# Interface edits in a minibinder against an MPN domain-containing protein

The target was an MPN domain-containing protein from an Alphaproteobacteria bacterium, and the sequence shown may be one domain of it.

Target sequence: MTLSLVLPHALREAILVQAQASPREEICGLLIGDGLRVTALAPSPNIASEPEFGFAICDEIHARAQKTARLEGRAIIGCYHSHPSGEASPSQIDLLAIHEDGFVWMIATPTGALTAWRARQHGGVKRFEPLPLDLTRAV

The binder was a helical protein of 73 residues.

Starting design: NNEEYIRKFREFEDKLEEYLRKYGDEELLRKLEEAREYYDYSRFIARQRIIDLFVKFFRKYGEEELFNEFLRI

Co-folded model of the target and the binder:
Amino acid sequence: MTLSLVLPHALREAILVQAQASPREEICGLLIGDGLRVTALAPSPNIASEPEFGFAICDEIHARAQKTARLEGRAIIGCYHSHPSGEASPSQIDLLAIHEDGFVWMIATPTGALTAWRARQHGGVKRFEPLPLDLTRAV
Amino acid sequence: NNEEYIRKFREFEDKLEEYLRKYGDEELLRKLEEAREYYDYSRFIARQRIIDLFVKFFRKYGEEELFNEFLRI
């Protein structure tokens, strides 16, 4: 069985515009949806102390996103961030930050790459599984 | 929510605290305590804050071998 992430074209474009606008520092935000279907983004200021090398979601953005998603019968299903380096795969820092099996991570680059990954965490082993994108017009 | 992965990240946190005490960095130790308080709210946010502190610690004091020592946890 092949899993994919359903990502509307408009949301893909929104992520890439954010990444393009920030060529030296990581951008970030939350993925809102249900299961493996993204229905909205919650962009966040990157409040990391070293924003060229990592990202941190603003806790006010997270709280608002969680509340809004809950009212709509949705959830925070993942996060996205960019790699100014141009590397479209998760870093060692991203690997350290895995907190939940199945959480979706998306990585964008300023040059237009966008990839998705399923965080896997089982028996103390952490890894990212590639998650193919389904760019249909799902709402 | 695997008990093993929770335990391993706590080992990471404890090792970071150990080094911060070794270097006498009271400001980062205080921030680590504040970051740990986020566990009452969100494991995601708490871990982001702790990893942010690790990156700052590494950039302030670290060598590549020390960084790799933490990655092995």

The site included target loop residues from I47 to C58, helical residues around H62 and L96, the H99 loop and a patch around Q121. All structures and binding effects were computed rather than measured. Each round edited the best binder so far, called the reference, which was initially the starting design. Edited positions always belong to the binder.

## Round 1: N to L at position 2, S to A at 42, I to L at 45

Binder N2 had no steady target contact, while loop residue S42 grazed target H62 and I45, in helix 3, packed against it. The edited design ranked far lower. No reliable binding pose emerged, so contacts could not explain the loss.

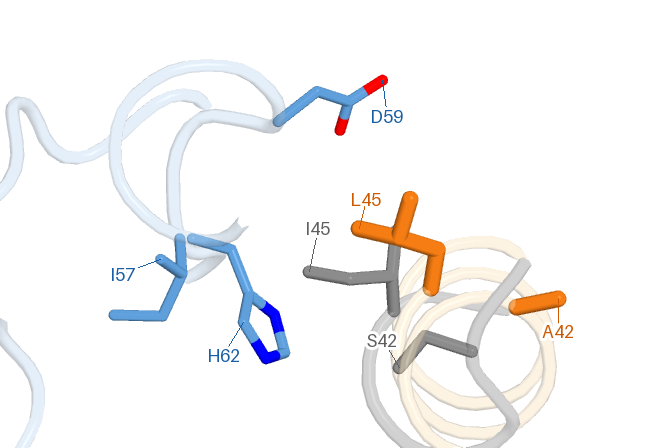
I to L at position 45 and S to A at 42 near target I57, D59 and H62, with old side chains gray, new ones orange and target residues blue. These views use one predicted model apiece and draw its polar contacts as dashes; the text follows the consensus of the predictions, so the two can differ.

## Round 2: R to E at position 49, R to Q at 59

In helix 3, binder R49 contacted target I47 and hydrogen-bonded to the I57 backbone. Binder R59 lay against target F53 and formed a salt bridge with E50. The modelled interaction got weaker. Both the hydrogen bond and the salt bridge disappeared, suggesting that removing positive charge suited this acidic surface poorly.

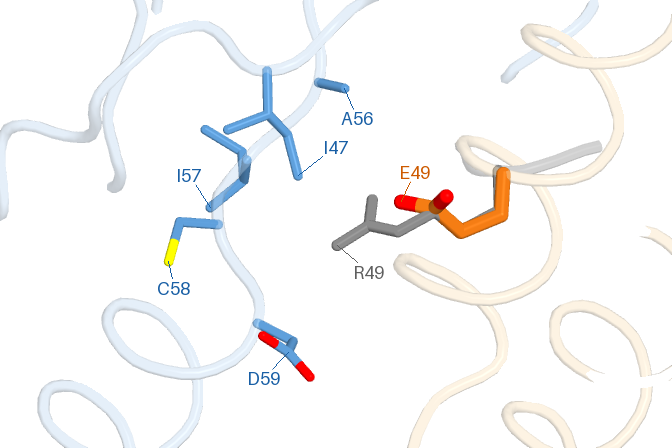
R to E at position 49 beside target I47, I57 and D59.

## Round 3: I to Q at position 45, F to D at 54, F to K at 67

Binder I45 touched target H62, F54 covered target I93 and L96, and F67, in helix 4, also met I93. This variant ranked much lower. Binder Q45 gained a hydrogen bond to the target I57 backbone, but neither new charged residue held a contact. Lost hydrophobic packing probably outweighed the gain.

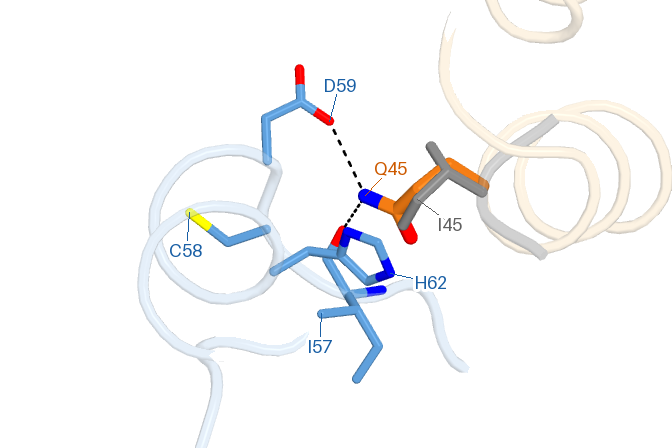
I to Q at position 45 near target I57 and H62.

## Round 4: Y to W at position 41, D to N at 52, R to Q at 59

Binder Y41, in helix 2, hydrogen-bonded to target H62 and the A63 backbone. Binder D52 bonded to the side chain and backbone of target S49, and R59 paired with target E50. The modelled interaction became far weaker. All these links were lost, and a new bond from binder N52 to the target F55 backbone apparently could not compensate.

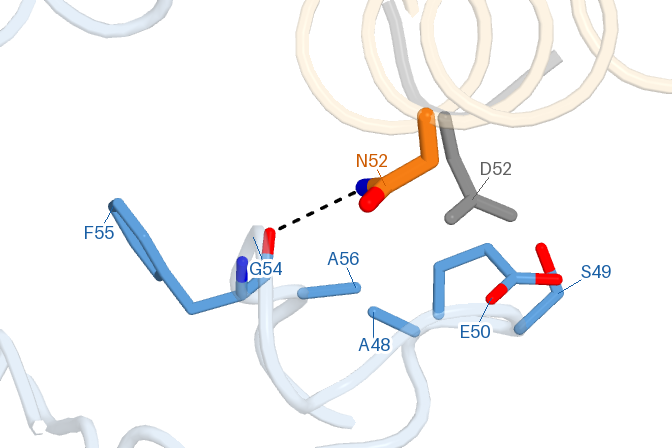
D to N at position 52 beside target A48, S49 and F55.

## Round 5: E to A at position 4, Y to N at 41

Binder E4, in helix 1, rested on target G123, and Y41 engaged target H62 and A63. The result ranked below the reference. Neither replacement kept a steady contact, probably because both were too short.

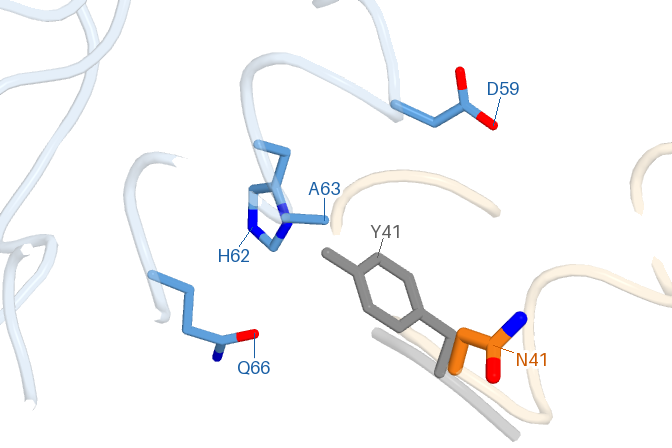
Y to N at position 41 near target H62 and A63.

## Round 6: I to N at position 45, R to M at 59

Binder I45 lay on target H62, and R59 on target E50 and F53. These edits weakened the modelled interaction. Binder N45 contacted target D59 instead, and Y41 lost its bond to target H62. Methionine preserved the packing at position 59 but could not form a salt bridge, so losses at either site may have contributed.

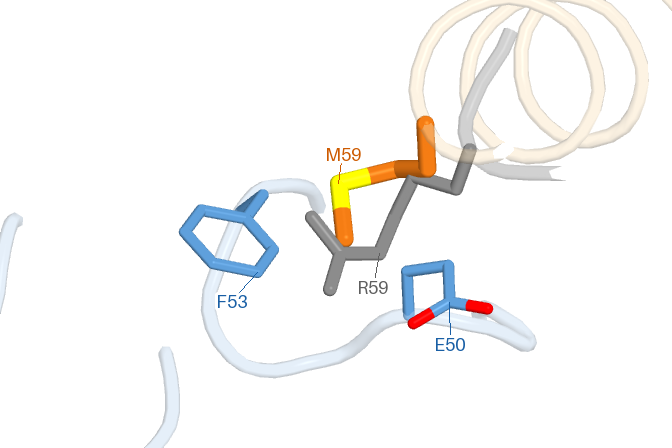
R to M at position 59 beside target E50 and F53.

## Round 7: Y to F at positions 38 and 41, F to Y at 70

Binder Y38 hydrogen-bonded to target D59, Y41 bonded to target H62 and A63, and F70 only brushed target L96. The design ranked lower. Both new phenylalanines retained the packing without the hydrogen bonds, while binder Y70 stayed marginal. This suggested that the tyrosine hydroxyls in helix 2 were useful.

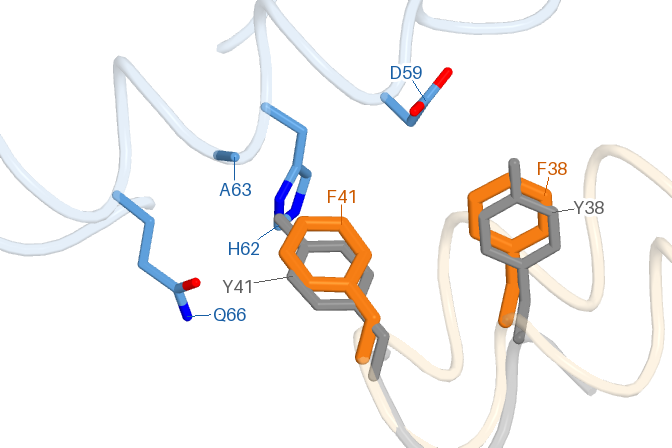
Y to F at positions 38 and 41 facing target D59, H62 and A63.

## Round 8: Q to N at position 48, I to V at 51

In helix 3, binder Q48 touched target A56 and bonded to the I57 backbone, while I51 met target L96 and A97. The modelled interaction got stronger, and this design became the reference. Binder N48 bonded to the backbones of both target F55 and I57, V51 kept its packing, and K56 now reached target S49 and E50. The shorter side chains may have let the helix sit closer, although their contributions were not separated.

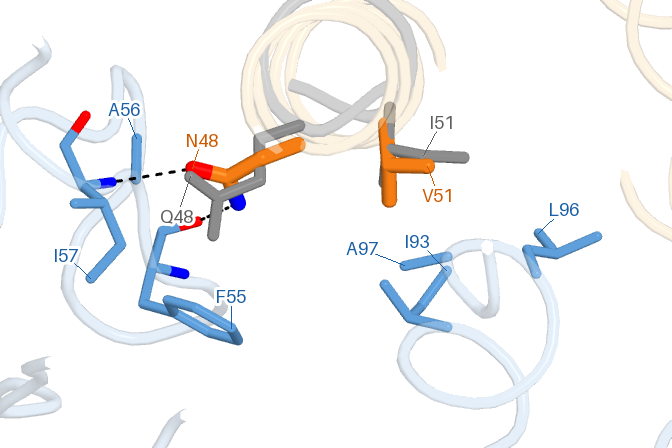
Q to N at position 48 and I to V at 51 among target F55, I57, L96 and A97.

## Round 9: F to N at position 9, Y to W at 41, R to Y at 43

Binder F9 grazed target L96 and K126, Y41 bonded to target H62 and A63, and R43 bonded to the target H99 backbone. The ranking fell. Binder W41 packed on target D59 and A63, and Y43 on target H99, but neither kept the earlier hydrogen bonds, a plausible cause of the decline.

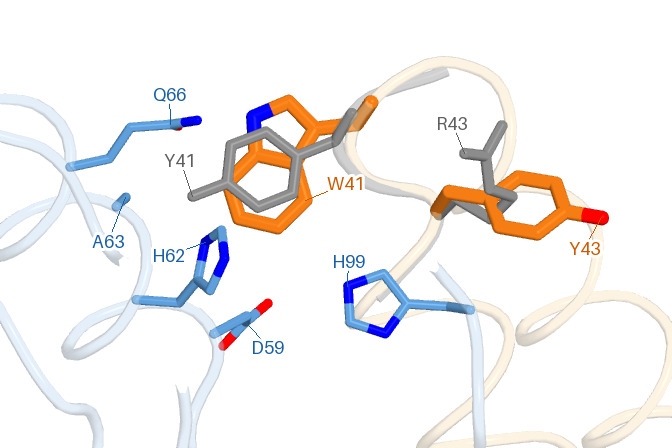
Y to W at position 41 and R to Y at 43 near target D59, H62, A63 and H99.

## Round 10: D to K at position 52, K to E at 56

Binder D52 bonded to target S49, and K56 formed a salt bridge with target E50. With both charges reversed, the design ranked far lower and could not be placed confidently on the target. Lysine presumably could not accept the hydrogen bonds from S49, and glutamate would be expected to repel E50.

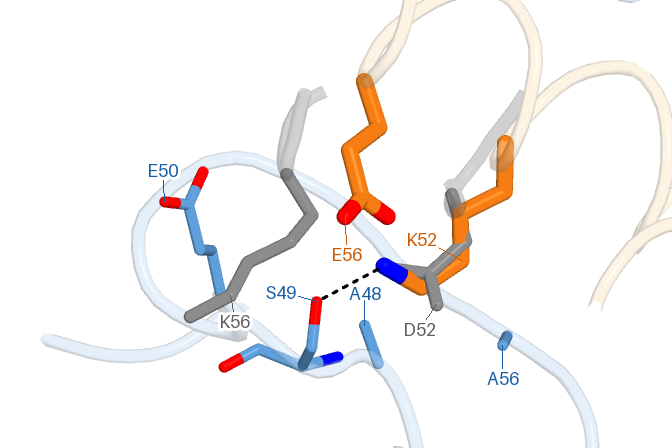
D to K at position 52 and K to E at 56 beside target S49 and E50.

## Round 11: K to P at position 8, Y to H at 41

Binder K8 lightly touched target G124, and Y41 engaged target H62 and A63. A weaker modelled interaction followed. Neither new residue made steady contact. Histidine may have lacked the reach of tyrosine, and proline may have distorted helix 1, whose contacts shifted.

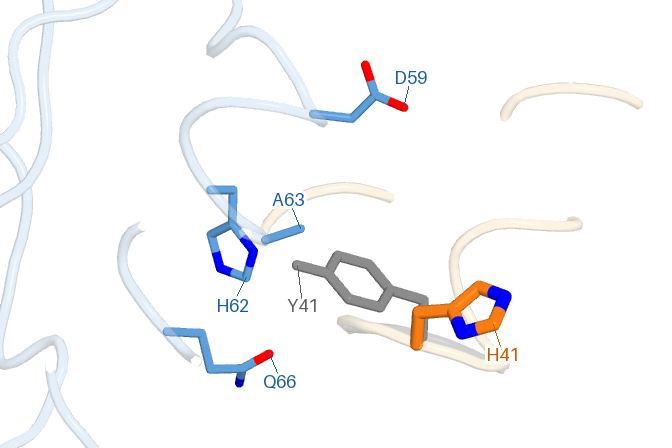
Y to H at position 41 near target H62 and A63.

## Round 12: Y to N at position 5, F to W at 44, N to D at 48

Binder Y5 lay on target Q121, and N48 bonded to the target F55 and I57 backbones. Binder F44 occupied a pocket formed by target L30, I57, H62, C79, H99 and F103. The modelled interaction got much weaker. Binder N5 and W44 added hydrogen bonds to target Q121 and H99, respectively, but D48 lost the bond to target F55. Aspartate lacks the amide donor of asparagine, and tryptophan may have crowded the pocket.

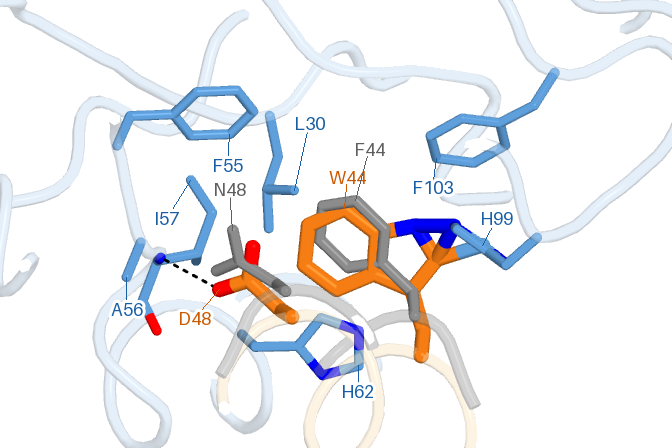
F to W at position 44 and N to D at 48 among target L30, F55, I57, H99 and F103.

## Round 13: Y to V at position 5, R to P at 59

Binder Y5 contacted target Q121, and R59 packed against target E50 and F53. This pair ranked lower. Binder V5 extended its contacts to target G124 and K126, but P59 made none, and K56 lost its salt bridge to target E50. Proline may have disturbed this end of helix 3.

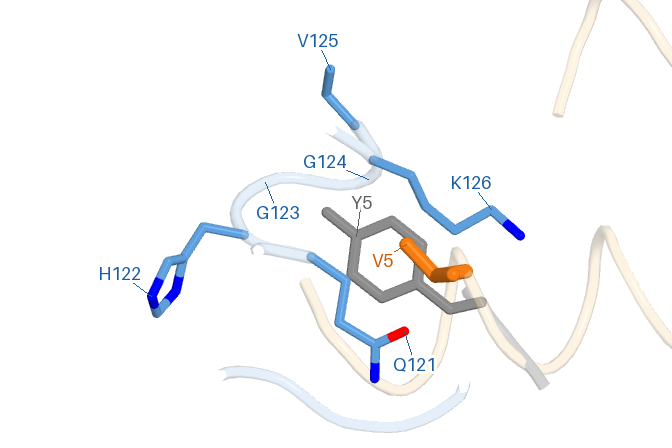
Y to V at position 5 near target Q121, G124 and K126.

## Round 14: Y to S at position 5, E to D at 33, R to F at 47

Binder Y5 touched target Q121, E33 had no steady contact, and R47 lay on target H99 while bonding to the I98 backbone. The design ranked higher and was carried forward as the reference. Binder F47 packed on target I98 and H99, S5 still met target Q121, and D33 remained out of contact. Binder E4 and F9 gained packing on target G123 and L96, respectively. Aromatic packing or a better-seated helix 1 could explain the gain, but no edit was isolated.

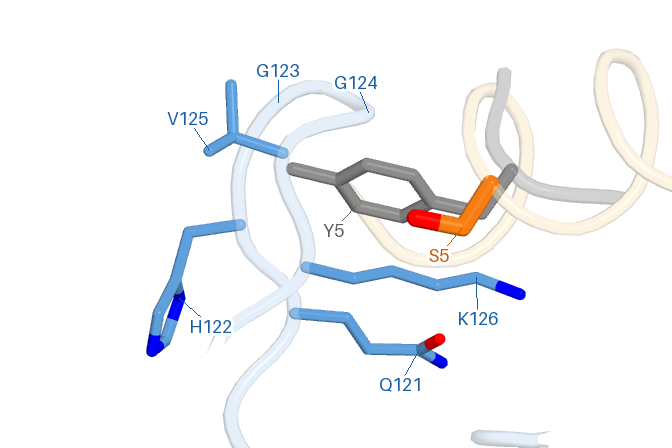
Y to S at position 5 beside target Q121 and G123.

## Round 15: R to L at position 43, F to R at 58, R to N at 72

Binder R43 bonded to the target H99 backbone, whereas F58 and R72 had no steady contacts. The ranking was essentially unchanged, and the reference was kept. Binder L43 packed on target H99, perhaps offsetting the lost bond, and the other edited positions stayed off the interface.

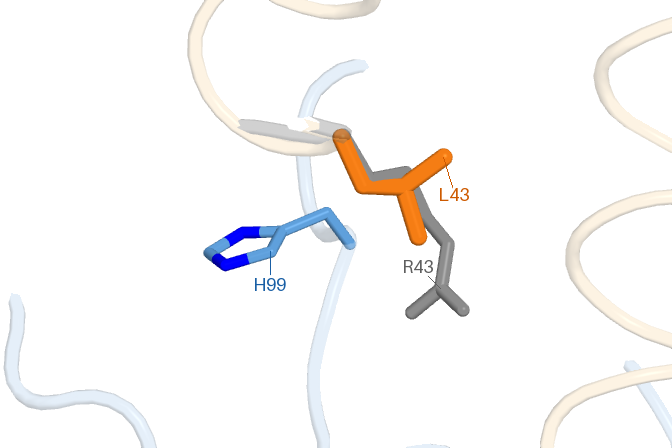
R to L at position 43 beside target H99.

## Round 16: S to T at position 5, F to L at 12, F to Y at 44

Binder S5 met target Q121, F12 met target L96, and F44 filled the pocket beside target F103. The modelled interaction weakened. All the replacements kept their partners, and binder T5 added a bond to target Q121, although R43 lost its bond to target H99. The contacts offered no clear explanation, but burying a hydroxyl at position 44 may have been costly.

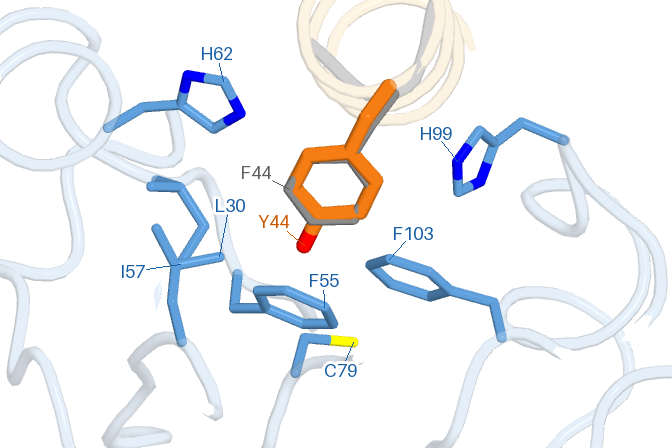
F to Y at position 44 among target L30, I57, C79 and F103.

## Round 17: R to L at position 43, F to L at 70

Binder R43 bonded to the target H99 backbone, and F70 made no steady contact. The variant ranked about level with the reference, which was retained. Binder L43 again packed on target H99, and L70 only skimmed target L96, suggesting that both positions tolerated leucine.

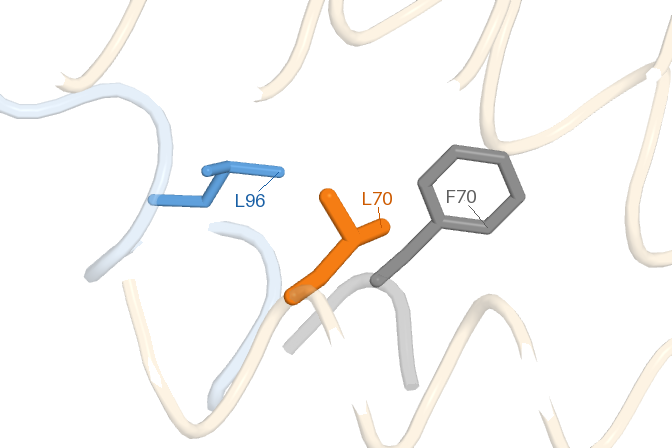
F to L at position 70 near target L96.

## The final design

The best design came from round 14. It ranked above the start and had a confidently predicted interface. It carried Y to S at position 5, E to D at 33, R to F at 47, Q to N at 48 and I to V at 51.

Final sequence: NNEESIRKFREFEDKLEEYLRKYGDEELLRKLDEAREYYDYSRFIAFNRIVDLFVKFFRKYGEEELFNEFLRI

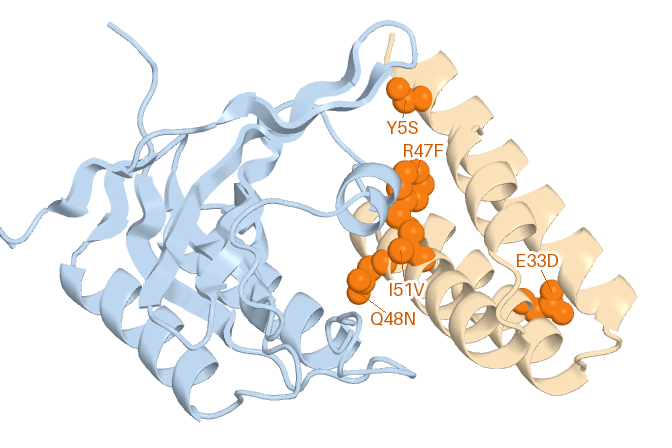
The final complex, with the target pale blue, the binder pale orange and side chains that differ from the start as orange spheres.

## What the predictions favored

Because edits were made in groups, these preferences remained inferences. Helix 3 carried most of the interface. The predictions favored binder F44 in the pocket around target L30 and F103, F47 against target I98 and H99, and hydrophobic residues at positions 45, 51 and 54 against target I57, L96 and I93, respectively.

The target loop from S49 to I57 favored specific polar partners: binder N48 and R49 for its backbone, D52 for target S49, and K56 and R59 near target E50. In helix 2, tyrosines at positions 38 and 41 supplied both packing and hydrogen bonds to target D59 and H62. Serine suited position 5 beside target Q121, while position 43 accepted arginine or leucine.

The predictions argued against replacing binder Y41, enlarging F44, placing charges against target I93 and L96, introducing acidic residues at positions 48, 49 or 56, and putting proline in the contacting helices.